Q: What is the starting design, and how does it sit on its target?

The target is TusB, a sulfurtransferase complex subunit from Alteromonadaceae: MIIFITTSKSNDVQQRYLRNAETLNIPVILRGNGVYQYSELQNGDFPLYVLADDAVCRGVNCDESDLISHIDVIRFTQQYGKWIVL

The binder is a nanobody, numbered sequentially along its chain: EVQLVESGGGLVQPGGSLRLSCAASDYISSLVFVGWYRQAPGKGREFVAAIYLSGDTLYADSVKGRFTISRDNSKNTVYLQMNSLRAEDTAVYYCAARRFDSPVRDYWGQGTQVTVSS

The two are predicted to dock like this:
Amino acid sequence: MIIFITTSKSNDVQQRYLRNAETLNIPVILRGNGVYQYSELQNGDFPLYVLADDAVCRGVNCDESDLISHIDVIRFTQQYGKWIVL
Amino acid sequence: EVQLVESGGGLVQPGGSLRLSCAASDYISSLVFVGWYRQAPGKGREFVAAIYLSGDTLYADSVKGRFTISRDNSKNTVYLQMNSLRAEDTAVYYCAARRFDSPVRDYWGQGTQVTVSS
Repeated sequence: MIIFITTSKSNDVQQRYLRNAETLNIPVILRGNGVYQYSELQNGDFPLYVLADDAVCRGVNCDESDLISHIDVIRFTQQYGKWIVL
Repeated sequence: EVQLVESGGGLVQPGGSLRLSCAASDYISSLVFVGWYRQAPGKGREFVAAIYLSGDTLYADSVKGRFTISRDNSKNTVYLQMNSLRAEDTAVYYCAARRFDSPVRDYWGQGTQVTVSS
């Protein structure tokens, strides 16, 4: 399972899914306006990634190892077969 | 668990070349990111270059045009070709890697010393 976060501000539903991601090592991908949550989420105990193009066009600076491309997002989405968009 | 071993460091004259190797204990085709960082004495660790699973590469501005990162999946190894070396390239070079589904942000090697001196 992969969790996509697309909103600039967190909410209670997202926080519940993030607690599950910590326990289950569920990858979390920030895309669209979700990239604005990077500074708040980067210290979480779950696998966190930021879609590189979305960060660049919004001026969000990310650690290089947290960046992920569209091609790799497609690859892992196909491999995992399950995702949720929040 | 990913273990990384750097090699290929040494002493070289300005303008010279070195090739660093990062051998991984896991298949590098399963690593979303493999990168090189360096740390000079008294300074923080800084990004040098990376190769992503997609094949995309990223370089720090200070090394663009001089350094090339590449990957050989058959040898489970990432290379950093360093050309036109300068004194400011002197540092310990660290390999780092990331697995997609791991809570560990980066796995790190022990580092290899590069010294550019006449």

A: Every structure and outcome here is computed rather than measured. The binder's CDR3 lies against the target's strand at Leu48 and Tyr49, with binder Phe100 among hydrophobic side chains and binder Arg98 paired with target Asp66. CDR1 meets target Tyr49, Glu64, Ser65 and Ile68, while CDR2 reaches from target Glu64 to the helix carrying Asp72, Arg75 and Phe76. All edits are to the binder, and each round is compared with the baseline, the best design so far.

Q: Are Ser102 to Gln, Pro103 to Ala and Val104 to Pro bad news for binding?

A: No, good news: predicted binding rises, and this becomes the baseline. The contacts don't explain it. These CDR3 residues at most graze the target, Ala103 lies more loosely against target Asn25 than proline did, and binder Arg98 loses its hydrogen bond to target Tyr49. Moving the proline may shape the loop more suitably.

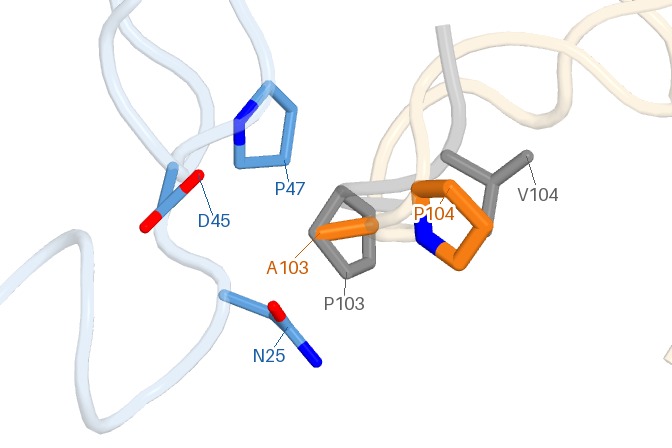
Pro103 to Ala and Val104 to Pro near target Asn25, Asp45 and Pro47, with old side chains gray, new ones orange and target residues blue. Only one of the repeated predictions is pictured each time, with dashes for its possible hydrogen bonds; the text counts only contacts that most of the models share.

Q: I'm tempted to drop Leu53 to Met with Arg99 to Asp. Would I miss a better binder?

A: No, it is predicted to bind about the same, so the baseline stays. In CDR2, Met53 keeps leucine's packing on target Phe76, leaves Asp72, and meets Arg75 through a backbone hydrogen bond. Position 99 bonds to target Tyr49 through its backbone, which may be why it tolerates a charge reversal.

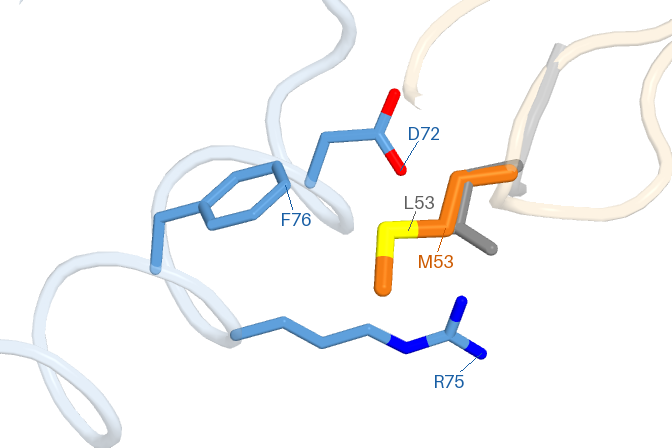
Leu53 to Met beside target Asp72, Arg75 and Phe76.

Q: Is complex formation favoured or disfavoured by Val32 to Met with Arg105 to Leu?

A: Strongly disfavoured in the prediction, with no reliable pose. Arg105 has no lasting contact in this baseline, whereas Val32 in CDR1 rests against target Tyr49 and Ile68. A longer methionine may not fit there.

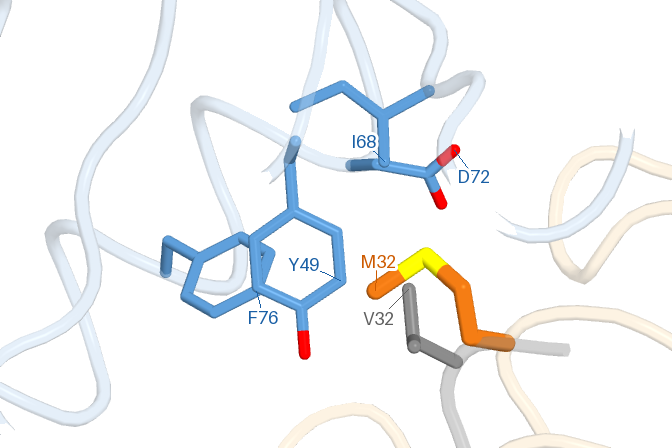
Val32 to Met near target Tyr49, Ile68 and Phe76.

Q: Could Leu53 to Tyr, Leu58 to Trp and Ala103 to Leu weaken the interaction?

A: Yes, a large loss is expected, and the binder's placement becomes uncertain. Leu53 lay against the target helix, Leu58 against target Glu64, and Ala103 skimmed target Asn25 and Asp45. All three grow, so crowding is plausible.

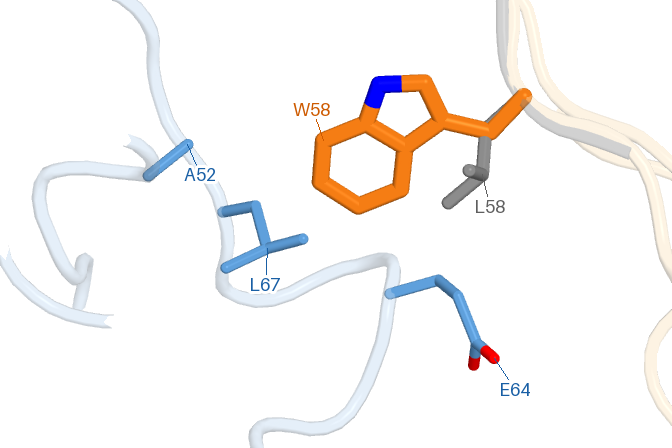
Leu58 to Trp, laid onto the earlier pose, near target Glu64 and Leu67.

Q: Real talk, are Arg98 to Lys and Phe100 to Leu bad news?

A: Yes, predicted binding suffers badly, and no convincing complex forms. Arg98 bonded to the backbone of target Leu48 and Ser65 besides pairing with Asp66; lysine keeps the charge but lacks arginine's broad fan of hydrogen-bond donors. Phe100 nestled among target Ile2, Pro27, Ile29, Tyr49, Ile68, Phe76 and Tyr80, a space leucine may underfill. Either edit could be responsible.

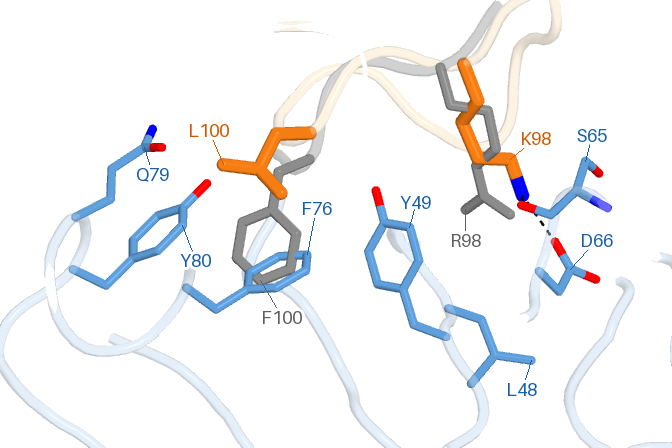
Phe100 to Leu and Arg98 to Lys near target Tyr49, Asp66, Phe76 and Tyr80.

Q: Would skipping Phe33 to Asp, Tyr52 to Trp and Asp101 to Trp cost me a better binder?

A: No, skip it; modelled binding falls steeply, leaving no dependable pose. Phe33 covered target Glu64 and Ser65, where aspartate would bring like charges together. Tyr52 bonded to the backbone of target Glu64, and Asp101 to target Tyr80. The bulky tryptophans may preserve neither bond.

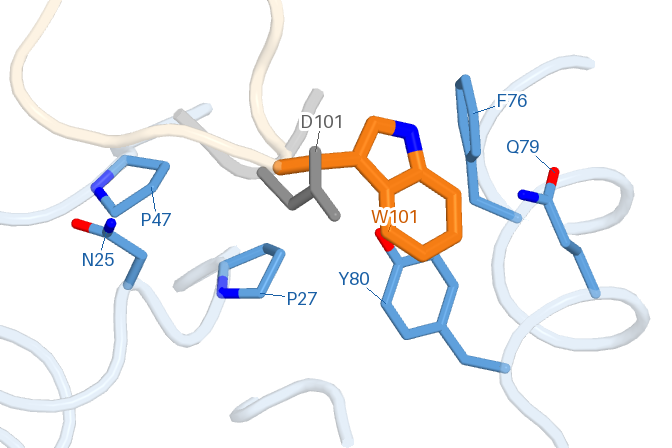
Asp101 to Trp, laid onto the earlier pose, near target Asn25, Pro27 and Tyr80.

Q: Do Val32 to Leu and Arg98 to Gln favour or disfavour the complex?

A: They heavily disfavour it, by prediction, and the pose is unresolved. Glutamine cannot replace arginine's salt bridge to target Asp66, and leucine may be too large for valine's place against target Tyr49 and Ile68.

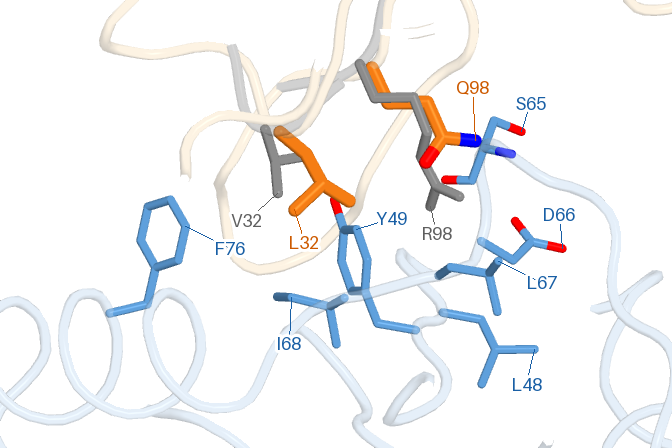
Arg98 to Gln and Val32 to Leu, laid onto the earlier pose, near target Tyr49, Asp66 and Ile68.

Q: Might Leu53 to Arg, Arg99 to Ser and Arg105 to Leu weaken binding?

A: Yes, they are predicted to weaken it. Arg53 gains a salt bridge to target Asp72 but sits close to the like charge of target Arg75, which may cancel the benefit. Ser99 keeps the backbone bond, Leu105 settles against target Ser65, and binder Arg98 regains its bond to target Tyr49. However, binder Asp101 and Asp106 lose their bonds to target Tyr80 and Ser65, respectively.

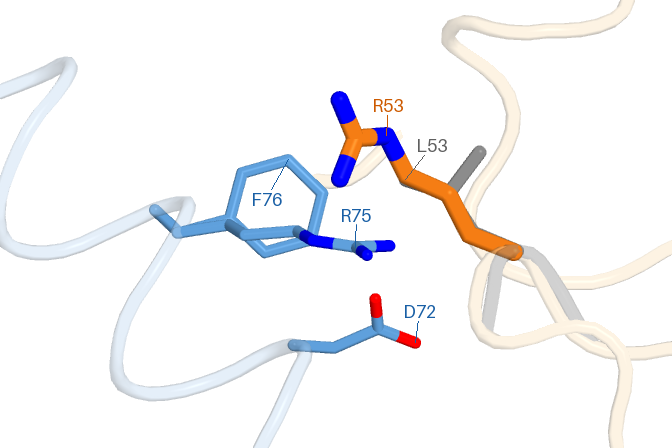
Leu53 to Arg beside target Asp72, Arg75 and Phe76.

Q: Is Phe33 to Lys with Phe100 to Trp bad news?

A: Yes, computed binding suffers severely, with no trustworthy pose. Lysine might seem suited to target Glu64, but it gives up the flat ring that lay there. Tryptophan may overfill the hydrophobic pocket that held Phe100.

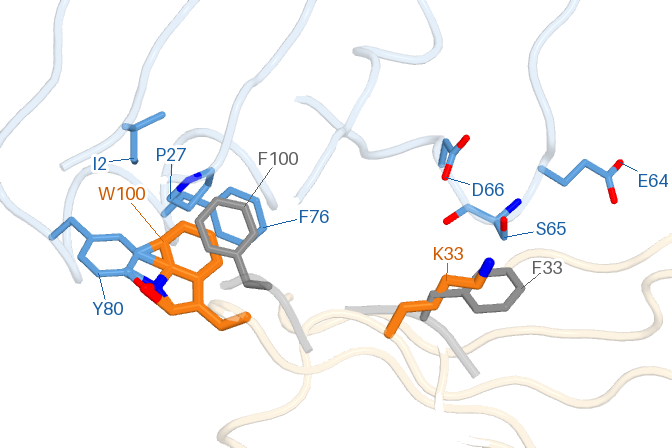
Phe100 to Trp and Phe33 to Lys near target Ile2, Glu64, Phe76 and Tyr80.

Q: If I drop Phe33 to Met with Phe100 to Val, do I miss an improvement?

A: No, drop it; predicted binding declines sharply and the binder finds no settled position. Both residues stay hydrophobic, so shape probably matters too. Valine reaches less far into the pocket, and methionine offers no ring to target Glu64 and Ser65.

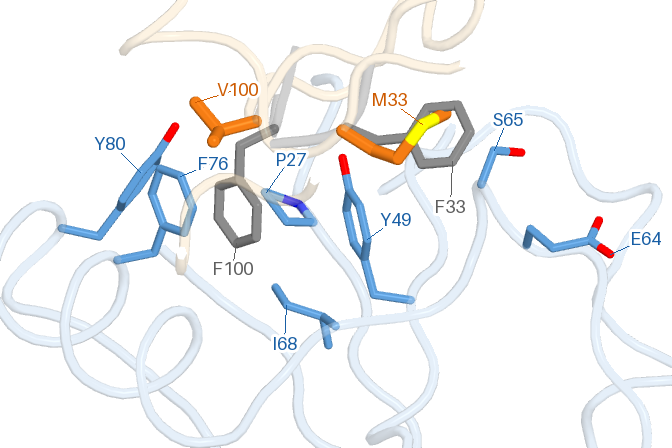
Phe100 to Val and Phe33 to Met, laid onto the earlier pose, near target Tyr49, Glu64 and Phe76.

Q: Is the complex favoured or disfavoured by Phe33 to Arg, Tyr52 to Ile and Arg98 to Trp?

A: Greatly disfavoured in the model, which yields no firm pose. The aromatic rings against target Glu64 and Leu67 go, as does the charge paired with target Asp66. A new arginine at 33 does not appear to compensate.

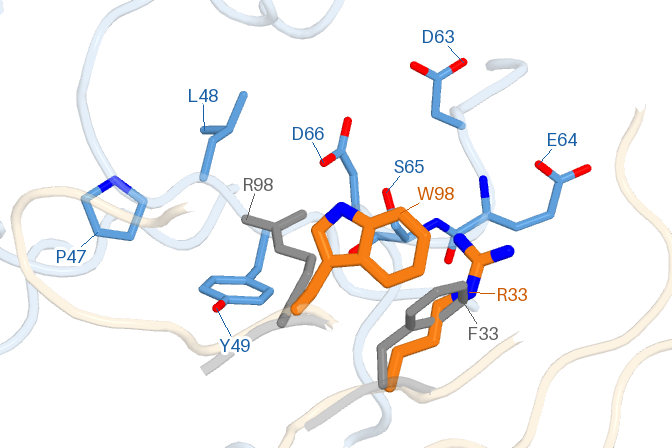
Arg98 to Trp and Phe33 to Arg, laid onto the earlier pose, near target Glu64, Ser65 and Asp66.

Q: Could Leu53 to Tyr, Arg99 to Ser and Phe100 to Leu loosen the interaction?

A: Yes, it is expected to be far weaker, with no clear docking position. Ser99 kept its backbone bond to target Tyr49 earlier, so suspicion falls on a bulkier residue against the target helix or a smaller one in the pocket.

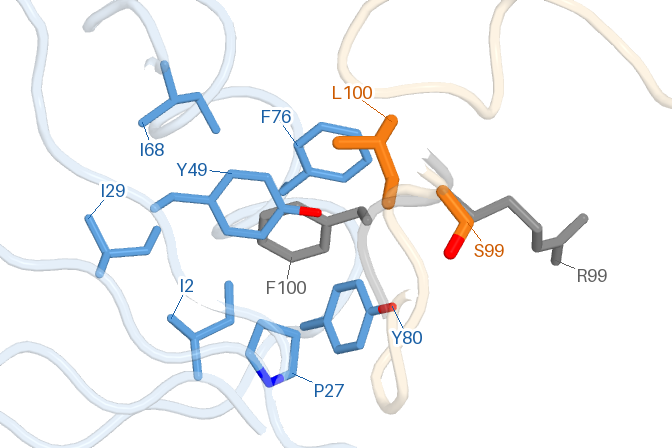
Phe100 to Leu and Arg99 to Ser, laid onto the earlier pose, near target Tyr49, Ile68 and Phe76.

Q: Are Val32 to Ile, Arg98 to Met and Arg99 to Met bad news?

A: Yes, predicted binding drops a long way, and the pose is uncertain. Met98 has much of arginine's length but cannot make its hydrogen bonds or its salt bridge to target Asp66. That could mask any effect of the slightly larger Ile32 or of Met99.

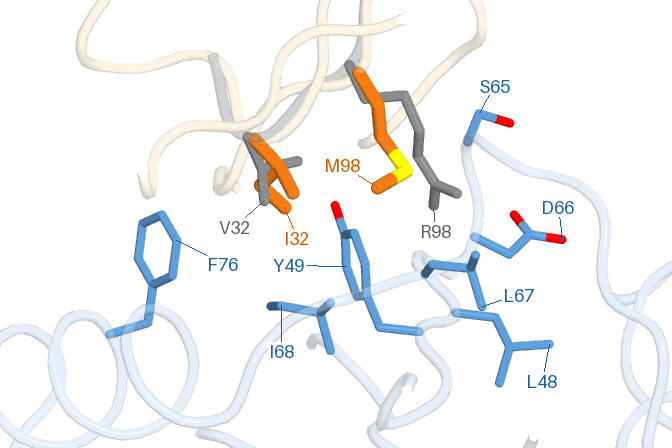
Arg98 to Met and Val32 to Ile, laid onto the earlier pose, near target Tyr49, Asp66 and Ile68.

Q: I'm inclined to leave out Ser30 to Asn, Leu53 to Met and Asp106 to Ala. Would I miss a better binder?

A: Yes, keep it; it is predicted to bind better and becomes the baseline. Met53 covers target Asp72, Arg75 and Phe76 as leucine did, and position 30 in CDR1 stays clear of the target. Ala106 gives up a hydrogen bond to target Ser65, while binder framework Tyr37 gains one to target Asp63. Removing a negative charge near this acidic stretch may help, but no edit is isolated.

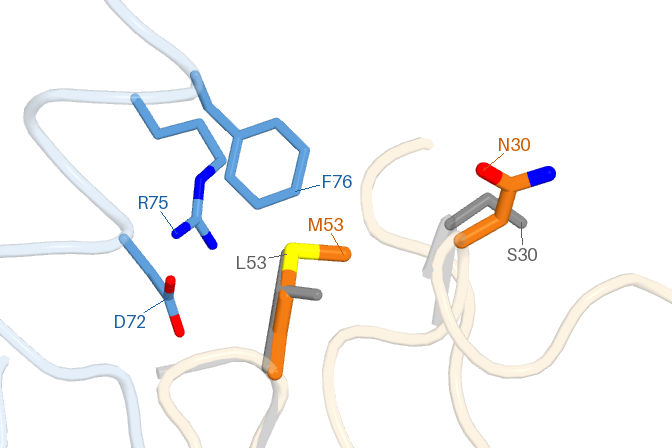
Leu53 to Met and Ser30 to Asn, with target Asp72, Arg75 and Phe76.

Q: Do Val32 to Ala, Ala103 to Val and Arg105 to Thr favour complex formation?

A: No, they are predicted to disfavour it strongly. Val32 rested on target Tyr49, Ile68 and Phe76; alanine only brushes the two rings. In this baseline Arg105 bonds to target Gln42 and pairs with Asp66, and threonine does neither. Val103 makes only glancing contact. Binder Met53 gains a backbone bond to target Arg75, but the bonds to target Asp63 and Tyr80 disappear.

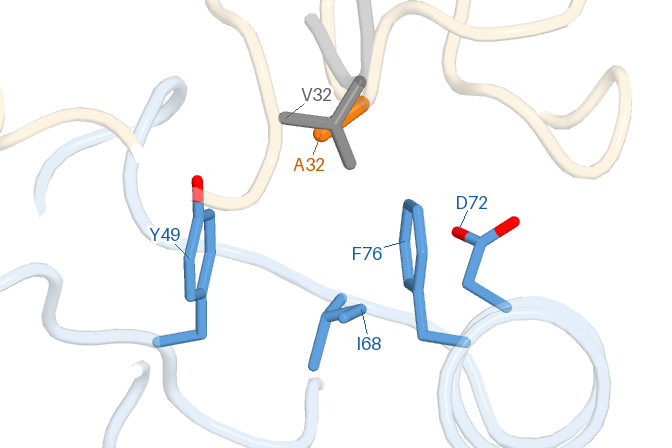
Val32 to Ala near target Tyr49, Ile68 and Phe76.

Q: Could Tyr52 to Arg, Ser54 to Glu and Asp101 to Gly weaken the interaction?

A: Yes, considerably, according to the prediction. Arg52 loses tyrosine's bond to target Glu64 and only skims Leu67. Glu54 pairs with target Arg75 but sits near the negative Asp72, to which serine's backbone had bonded. Gly101 trades the bond to target Tyr80 for a backbone bond to Tyr49. Binder Val32 also leaves target Tyr49 and Ile68, suggesting a wider shift.

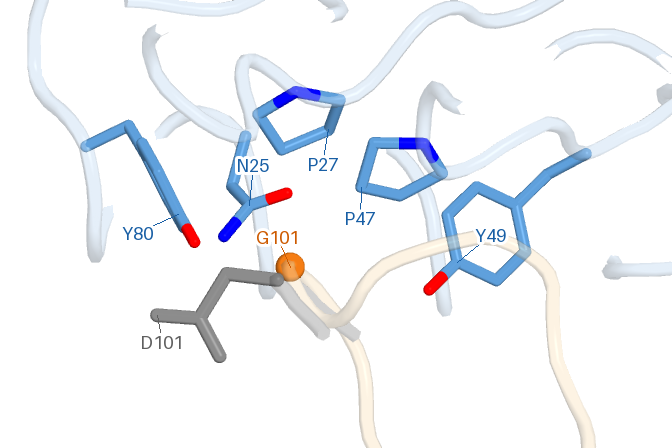
Asp101 to Gly near target Pro27, Tyr49 and Tyr80.

Q: Is Val32 to Pro with Met53 to Leu bad news?

A: Yes, modelled binding suffers. Leu53 touches the same residues as methionine, but Pro32 loses target Ile68, and binder Tyr37 lets go of target Asp63. Binder Ser29 and Asn30 gain bonds to target Arg75, and binder Asp101 packs against target Tyr80, apparently without making up the loss.

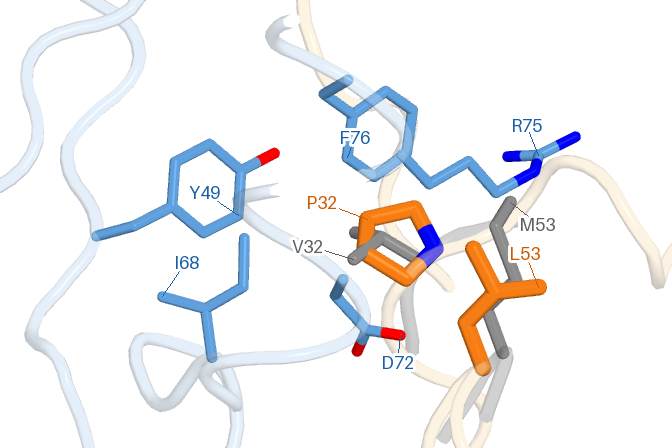
Met53 to Leu and Val32 to Pro near target Tyr49, Ile68, Arg75 and Phe76.

Q: Would dropping Phe33 to Trp, Ser54 to Gly and Arg98 to Pro mean missing a better binder?

A: No, expected binding plunges, and no credible pose emerges. Proline removes the side chain that bonded to target Leu48, Ser65 and Asp66, and may distort CDR3. Trp33 could crowd target Glu64, while Gly54 could in principle keep the backbone bond to target Asp72.

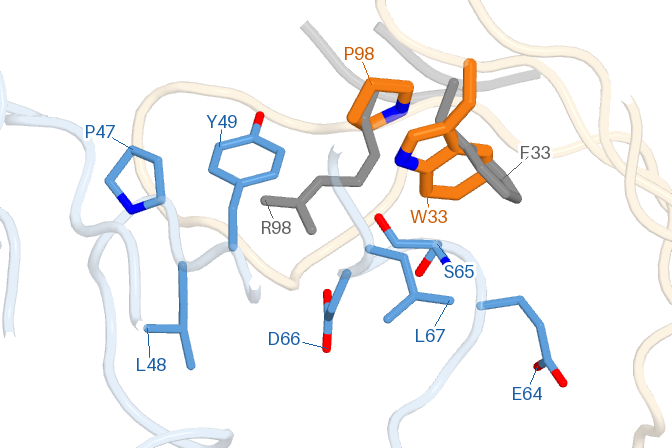
Arg98 to Pro and Phe33 to Trp, laid onto the earlier pose, near target Leu48, Glu64 and Asp66.

Q: Is complex formation favoured or disfavoured by Ser29 to Glu with Arg99 to Asp?

A: Favoured in the prediction, so both edits are carried forward. Position 29 in CDR1 has no lasting contact before or after, and Asp99 keeps the backbone bond to target Tyr49. The gains are nearby: binder Asp101 packs against target Pro27 and Tyr80, and the backbone of binder Gln102 bonds to target Asn25. CDR3 may be seated better, though the credit cannot be assigned to either edit.

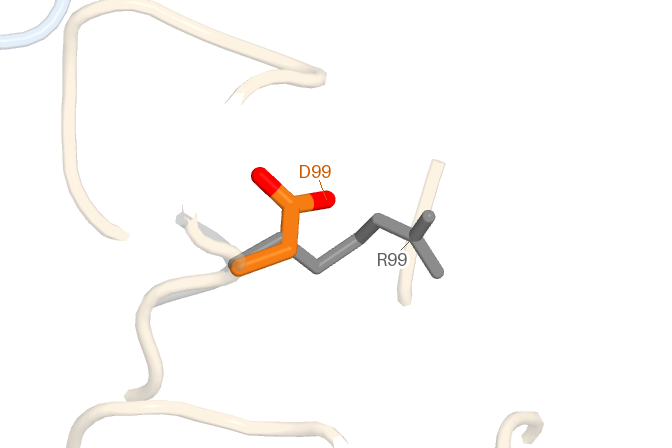
Arg99 to Asp, with no target residue close enough to be drawn.

Q: Which design comes out best overall?

A: That one, which is predicted to bind far better than the start and has a confidently modelled interface. It carries Ser29 to Glu, Ser30 to Asn, Leu53 to Met, Arg99 to Asp, Ser102 to Gln, Pro103 to Ala, Val104 to Pro and Asp106 to Ala.

Its sequence is: EVQLVESGGGLVQPGGSLRLSCAASDYIENLVFVGWYRQAPGKGREFVAAIYMSGDTLYADSVKGRFTISRDNSKNTVYLQMNSLRAEDTAVYYCAARDFDQAPRAYWGQGTQVTVSS

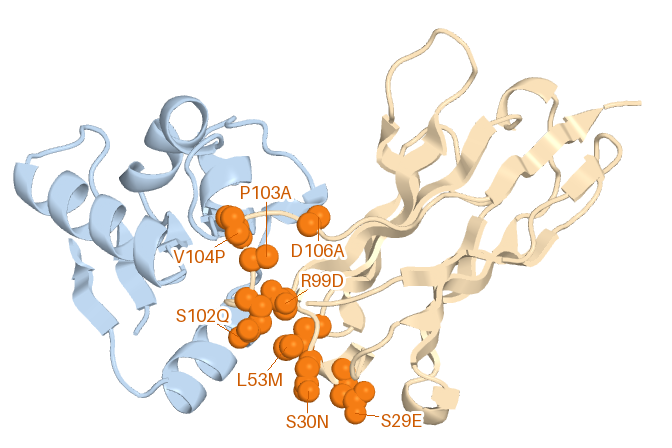
The final complex, with the target pale blue, the binder pale orange and side chains that differ from the start as orange spheres.

Q: So what does this target want from a binder?

A: The predictions favour keeping the core: Phe100 in the hydrophobic pocket, Arg98 against target Asp66 and the neighbouring backbone, a compact Val32 on target Tyr49 and Ile68, and the rings of Phe33 and Tyr52 by target Glu64. Every variant that altered one of these fared worse, although always alongside other edits. They also favour a flexible hydrophobic residue such as methionine at 53, Ser54 against target Asp72, and Asp101 bonded to target Tyr80.

The room for change lies mostly at the edges, at binder positions 29, 30, 102 to 104 and 106, and at 99, which contacts the target through its backbone. The predictions argue against resizing core side chains, removing Arg98, or placing a charge at 53 or 54, where the target's Asp72 and Arg75 offer repulsion along with any salt bridge.